Designing a minibinder against a YabP/YqfC family sporulation protein

How does a small helical protein hold on to a surface of strands and loops? This site, on a YabP/YqfC family sporulation protein from Bacillota, mixes greasy side chains with polar groups and accessible backbone. A binder must cover the former while repaying the latter for any water it displaces.

The target sequence is: MNRFEDSDILTKTAELLDLPMDVVAGLPNLELLGDRQLFLSHHQGILSYSDTAIDVNCGALLVRVRGRGLQLLSMTGDEMRIGGTIEGIELTR

The starting binder, 67 residues long, is: SPNGYEESEERQERVGLEIVRNMIKRYRKKGMSDEEIFKRTKRDMHDLGFDVADEDIKELIAEDAAQ

Backbone model:
């Protein structure tokens, strides 16, 4: 496991976009397992929930997961996993 | 309300009930009895970190059965 690459990527991203590091480090990470599962970090809670759409507050971003048979698989104060058939993800400021 | 604000605590309660509604529909489609649905939904919501009252789950099970 190489932790230096994650820190190095955040630093390079902040420099490339001319953004403060605390802004870049606070952005959500979204990871998809195909169209079947979304892992989401740095959330501040769910704003609305249905089997076709789940809206997640991620601070500066609102993340809307759209699809069919959506369900919350796991959740902590910082991370969550959403399963189902994912058809779209919208990012709104 | 005059401002239209939803407190974080009220939102978490509303979202928890929406999750329960969708669980109940899913479990009933799988052929689970109301007692099995209650026990499974209560466990799942606890594991997800939502504090949902037993009576709310039972009311939503009854609502779903009436549809």
């Amino acid at each position: 496991m190489n932790r230096f690459e994650d820190s190095d990527i955040l630093t390079k991203t902040a420099e490339l976009l001319d953004l403060p590091m605390d802004v870049v480090a606070g952005l959500p990470n979204l990871e998809l397992l195909g169209d079947r599962q979304l892992f989401l970090s740095h959330h501040q809670g769910i704003l609305s929930y249905s089997d076709t759409a789940i809206d997640v507050n991620c601070g500066a971003l609102l993340v809307r997961v759209r699809g069919r048979g959506l369900q919350l698989l796991s959740m902590t104060g910082d991370e969550m996993r959403i399963g189902g058939t994912i058809e779209g993800i919208e990012l709104t400021r | 309300s005059p401002n239209g604000y939803e407190e974080s605590e009220e939102r978490q309660e509303r979202v928890g009930l929406e999750i329960v509604r969708n669980m109940i529909k899913r479990y009933r489609k799988k052929g689970m009895s109301d007692e099995e649905i209650f026990k499974r939904t209560k466990r799942d919501m606890h594991d997800l970190g939502f504090d949902v009252a037993d009576e709310d789950i039972k009311e939503l099970i009854a609502e779903d059965a009436a549809q």

All structures and effects described here come from computation, and none from experiment. Every change is made in the binder, and each design is compared with the baseline, the best design up to that point.

1. Q: Binder V15, in helix 1, rests against target I46, and F50, in a loop, rests against target M75. What do V15→T and F50→Y do together? A: They are predicted to diminish binding greatly, and the binder can no longer be placed reliably. Each change brings a hydroxyl to a nonpolar contact, where it may lose water without finding a partner. Either or both could be responsible.

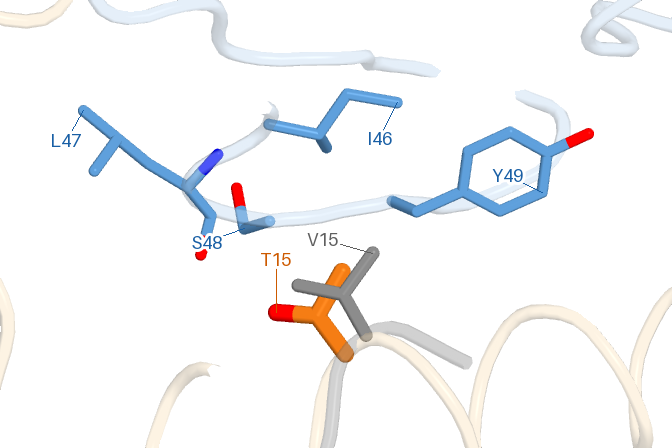
V15→T, overlaid on the earlier pose, near target I46, L47, S48 and Y49, with the old side chain gray, the new one orange and target residues blue, as in all close-ups. In every panel, a dashed line is a polar contact in that particular model; a bond that most other predictions lack is treated as absent in the text.

2. Q: In helix 1, R11 lies against target L47 and R26 against target Q71. How does a design with R11→A and R26→K fare? A: Computed binding goes down. A11 keeps no consistent contact, K26 hydrogen-bonds to target Q71, and the binder shifts on the target. The new bond apparently cannot make up for what the arginines supply, though the loss cannot be assigned to either one.

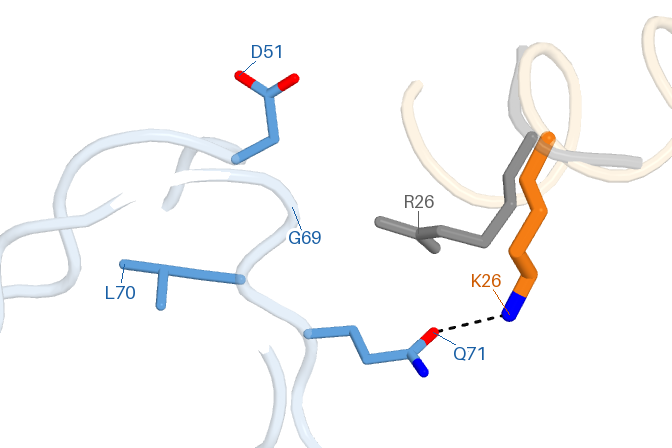
R26→K near target D51, G69, L70 and Q71.

3. Q: E7, in a loop, has no regular contact with the target, while E18, in helix 1, leans on target Y49. What follows from E7→T with E18→Q? A: The pair is predicted to be beneficial and joins the baseline. T7 still makes no lasting contact, but Q18 both leans on target Y49 and hydrogen-bonds to its backbone. An amide can donate a hydrogen bond where a carboxylate cannot, which makes Q18 the likelier contributor, although it is not tested alone.

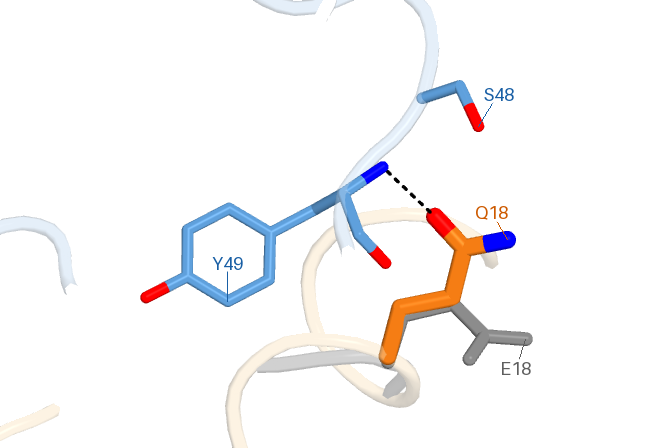
E18→Q beside target S48 and Y49.

4. Q: R11 still touches target L47, and in this baseline R26 hydrogen-bonds to target Q71 as well as lying against it. What about R11→A with R26→Q? A: The predicted effect is strongly negative, with no trustworthy placement of the binder. Glutamine can form hydrogen bonds but lacks the reach and charge of arginine. That may matter, though the shortened side chain at 11 could also contribute.

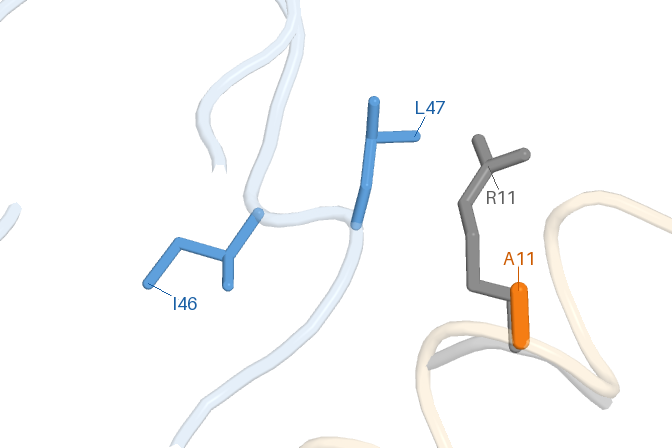
R11→A, overlaid on the earlier pose, near target I46 and L47.

5. Q: What happens with R26→A alone, at the residue that bonds to target Q71? A: Computed binding falls steeply. A26 has no dependable contact with the target, and the binder moves. This single change shows that R26 matters in its own right, probably because its long side chain tethers this end of helix 1.

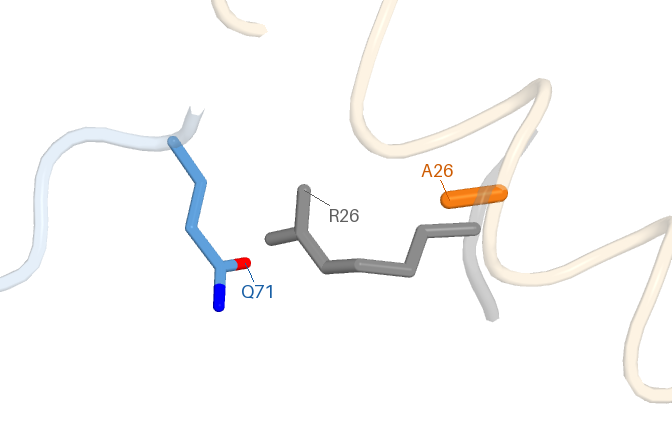
R26→A near target Q71.

6. Q: L48, in helix 2, sits against target L72 and S74. What if L48→T is combined with R26→E, at the contact with target Q71? A: This design is predicted to be highly deleterious, and its binding mode is uncertain. Glutamate reverses the charge at 26, and threonine is shorter and more polar than leucine, so contacts on both helices may suffer.

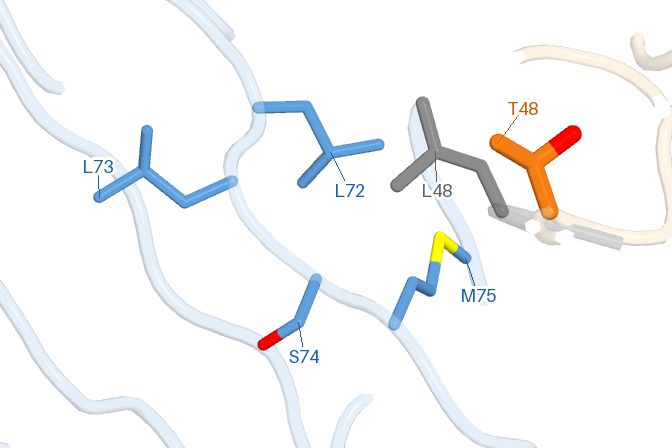
L48→T, overlaid on the earlier pose, near target L72, L73, S74 and M75.

7. Q: Taken by itself, what does L48→E do where the leucine meets target L72 and S74? A: It is predicted to diminish binding sharply, and no reliable arrangement of the complex emerges. The likely cost is that of stripping water from a carboxylate beside a hydrophobic target side chain.

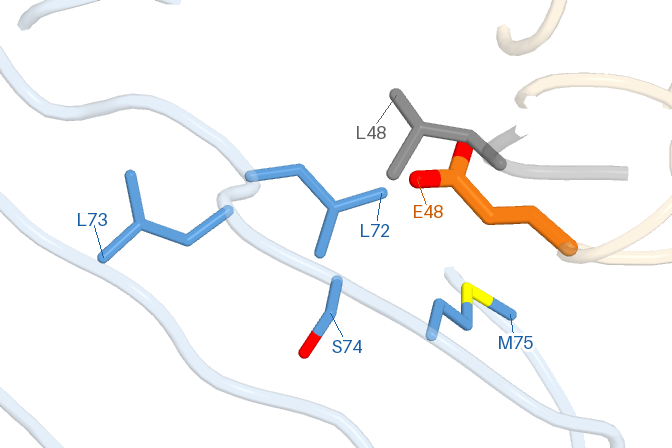
L48→E near target L72, L73, S74 and M75.

8. Q: V15 touches target I46, and Q18 contacts target Y49 and bonds to its backbone. What is the effect of V15→I with Q18→M? A: Computed binding drops a long way, leaving the binder's position in doubt. Methionine cannot donate the hydrogen bond that glutamine does, and the extra carbon of isoleucine may crowd its neighbors. The two effects cannot be separated here.

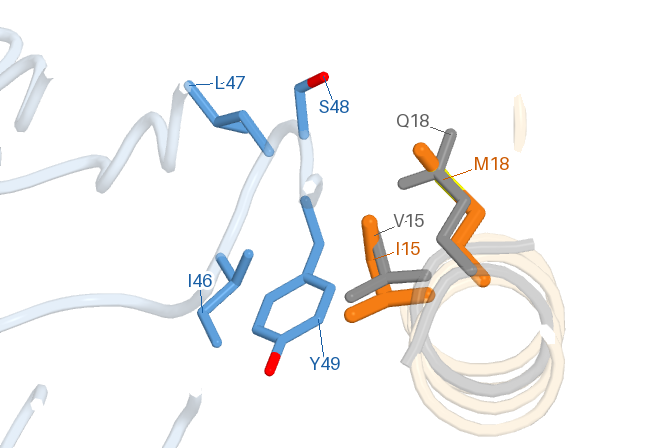
V15→I and Q18→M near target I46, L47, S48 and Y49.

9. Q: K25, in helix 1, makes no consistent target contact, while its neighbor R26 bonds to target Q71. How do K25→H and R26→Y perform? A: The predicted effect is large and negative, and the model settles on no convincing complex. A rigid ring may be a poor substitute for the flexible, charged arm of arginine, while the part played by H25 is unknown.

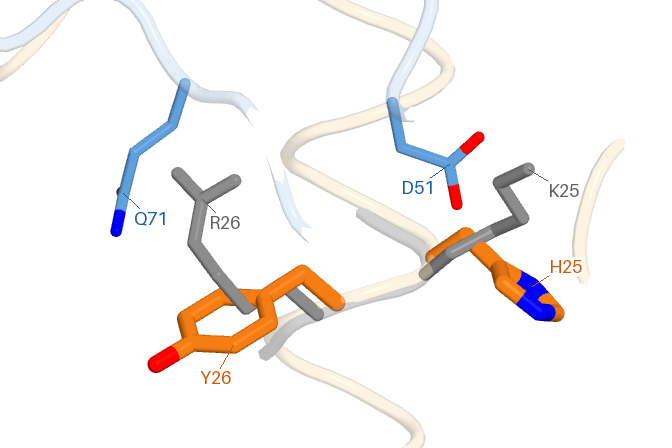
R26→Y and K25→H, overlaid on the earlier pose, near target D51 and Q71.

10. Q: Consider K25→R, at that same non-contacting position, with L48→I, at the contact with target L72 and S74. Which way does the prediction move? A: Computed binding goes far down. R25 gains a salt bridge to target D51, while I48 touches target L72 but no longer S74. Isoleucine branches closer to the backbone than leucine, so shape may count here as well as greasiness, though neither change is isolated. A new salt bridge does not guarantee a better design.

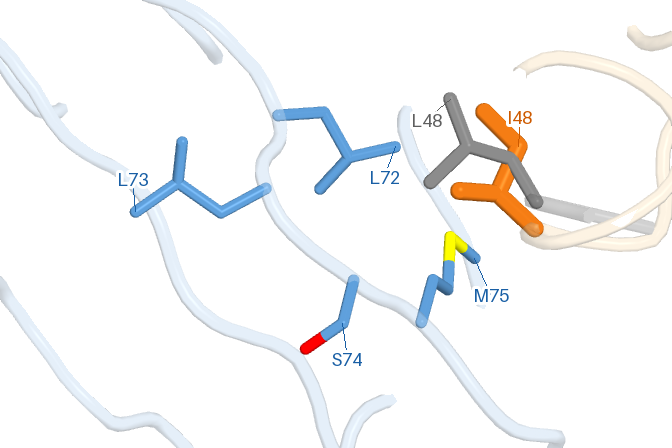
L48→I near target L72, L73, S74 and M75.

11. Q: R14, in helix 1, hydrogen-bonds to the backbone of target L47, and L48 covers target L72 and S74. What comes of R14→G with L48→A? A: Together they are predicted to be severely deleterious, and the docking becomes unreliable. Glycine removes the bonding side chain and tends to loosen helices, while alanine probably leaves a gap where leucine sits. Any of these could contribute.

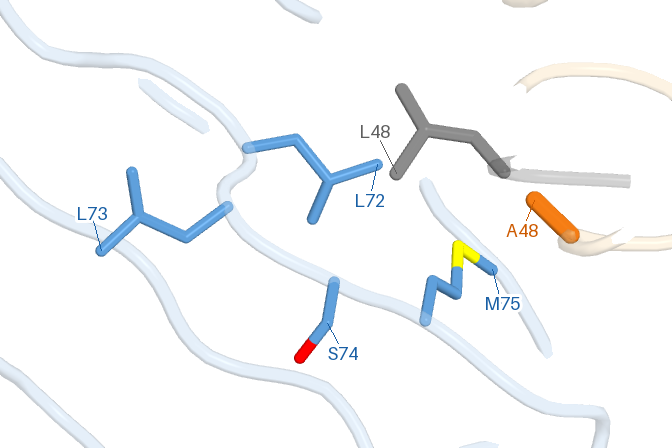
L48→A near target L72, L73, S74 and M75.

12. Q: I19, in helix 1, lies against target Y49, and R26 engages target Q71. What do I19→M and R26→L bring? A: They are predicted to diminish binding substantially, with no well-defined placement on the target. Leucine has no side-chain group for hydrogen bonding. Since removing R26 alone is already costly, this result says little about methionine at 19.

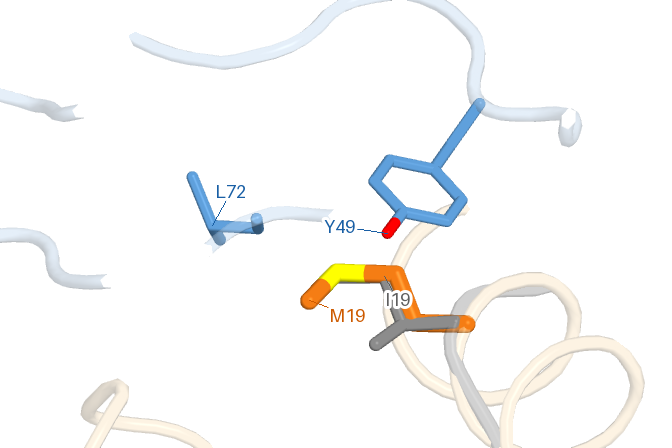
I19→M, overlaid on the earlier pose, near target Y49 and L72.

13. Q: How does V15→A, with nothing else changed, play out at the contact with target I46? A: The predicted effect is strongly negative. A15 still touches target I46, so the contacts alone do not explain the loss. Perhaps valine fills the space more snugly. That would be consistent with the threonine and isoleucine designs, although both carry a second change.

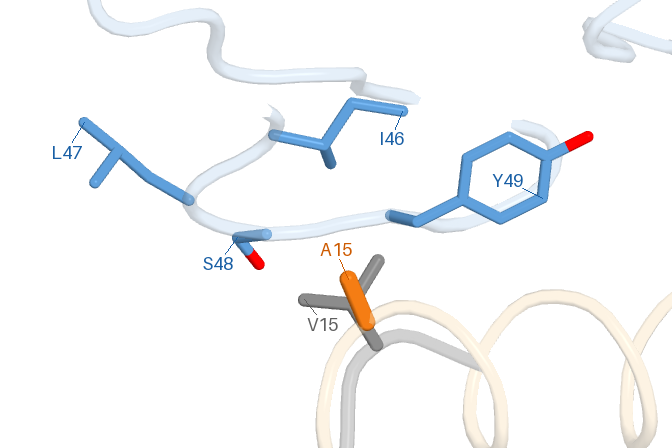
V15→A near target I46, L47, S48 and Y49.

14. Q: R14 bonds to the backbone of target L47, and I19 meets target Y49. What does the model make of R14→L with I19→F? A: Computed binding goes down markedly, and the binder finds no credible position. Leucine cannot make the arginine's hydrogen bond, and phenylalanine may be too bulky beside the target's tyrosine. Neither explanation is tested separately.

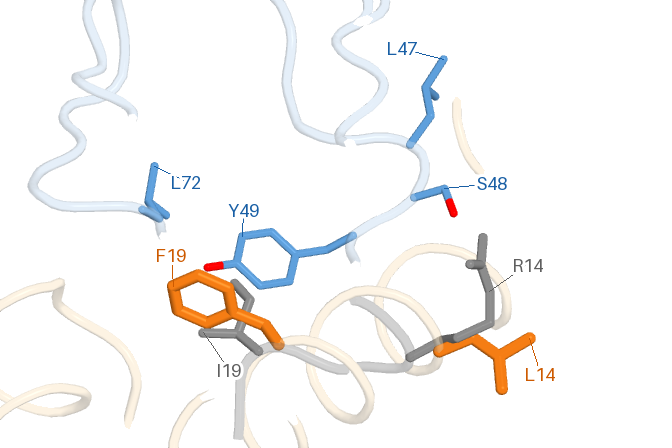
I19→F and R14→L, overlaid on the earlier pose, near target L47, S48, Y49 and L72.

15. Q: D44, in helix 2, has no regular contact with the target. What does D44→K do? A: It is predicted to boost binding and is carried into the baseline. K44 only grazes target L73, which hardly explains the gain. The target has more acidic than basic residues, so swapping a negative charge for a positive one may help at longer range.

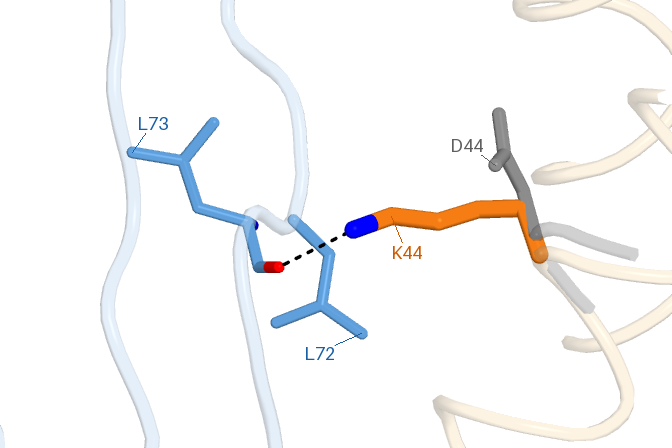
D44→K near target L72 and L73.

16. Q: On this baseline, what is the result of L48→D, where the leucine rests on target L72 and S74? A: The change is predicted to be very deleterious. D48 touches target S74 and M75 and hydrogen-bonds to the backbone of M75, but it loses target L72. As with glutamate, a charged group seems a poor exchange for leucine's hydrophobic fit, even with a new hydrogen bond.

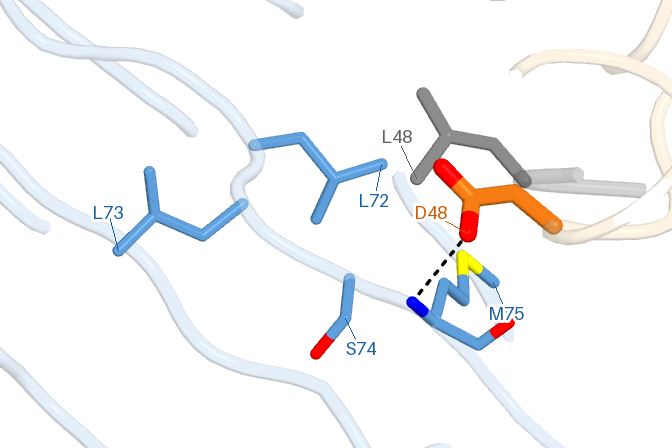
L48→D near target L72, L73, S74 and M75.

17. Q: V15 meets target I46, and L48 meets target L72 and S74. What happens with V15→K and L48→K? A: Computed binding plunges, and the complex cannot be modelled with any assurance. Both changes put a long, charged side chain against a nonpolar partner, which probably costs both hydration and fit. Their individual shares are unknown.

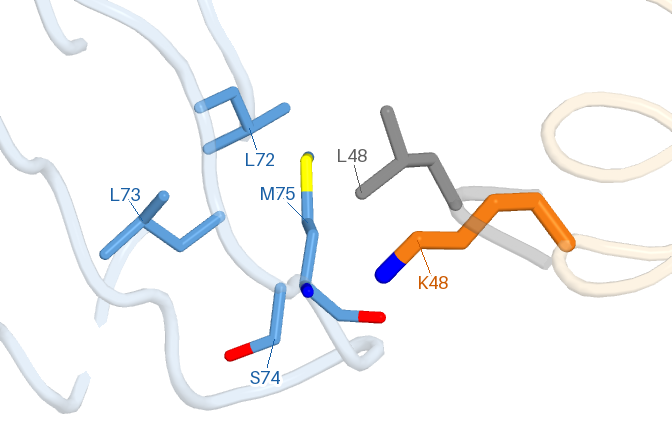
L48→K, overlaid on the earlier pose, near target L72, L73, S74 and M75.

18. Q: In helix 1, N22 touches target Y49, and I24 has no consistent target contact. What do N22→V and I24→V do? A: The predicted effect is positive, and both changes enter the baseline. V22 keeps the contact with target Y49 and also meets target S50 and D51, while V24 remains out of contact. A compact nonpolar side chain may suit the tyrosine's surroundings better than an amide, but a contribution from V24 cannot be excluded.

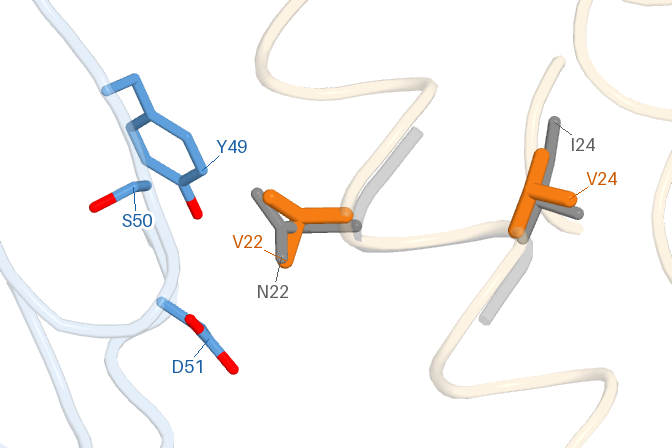
N22→V and I24→V, with target Y49, S50 and D51.

Design 18 is the best overall, carrying E7→T, E18→Q, N22→V, I24→V and D44→K. Its predicted binding is far better than that of the starting binder, and its interface is modelled with confidence.

Its sequence is: SPNGYETSEERQERVGLQIVRVMVKRYRKKGMSDEEIFKRTKRKMHDLGFDVADEDIKELIAEDAAQ

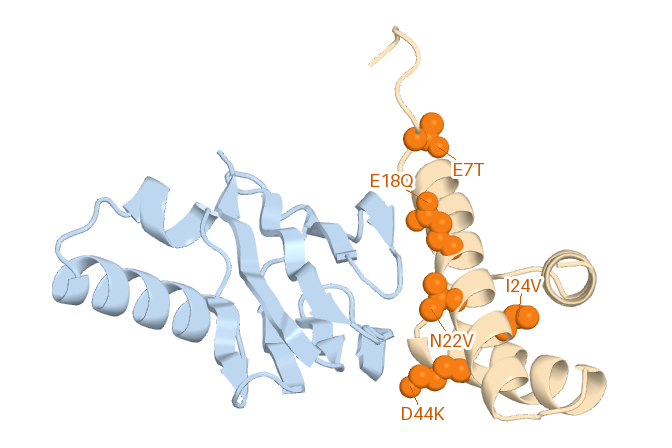
The whole final complex, with the target pale blue, the binder pale orange and the side chains that differ from the start as orange spheres.

So what does this target want from a binder? The predictions favor closely fitted nonpolar side chains, with valine at binder position 15 against target I46 and leucine at 48 against target L72 and S74. They also favor arginine at 26, which in the final model hydrogen-bonds to the backbone of target L70, in place of its earlier bond to Q71. Single changes support all three choices.

Around target Y49, the favored binder residues are Q18, which bonds to the backbone, and the nonpolar I19 and V22. Binder R11 and R14 engage target L47, the latter through its backbone, and F50 covers target M75. The evidence for these comes only from paired changes, so it is less certain. At the edge of the interface, lysine is favored over aspartate at 44.

The predictions argue against trimming V15 or R26 to alanine, placing a charge at 48, and giving up an established hydrophobic fit for a new hydrogen bond or salt bridge.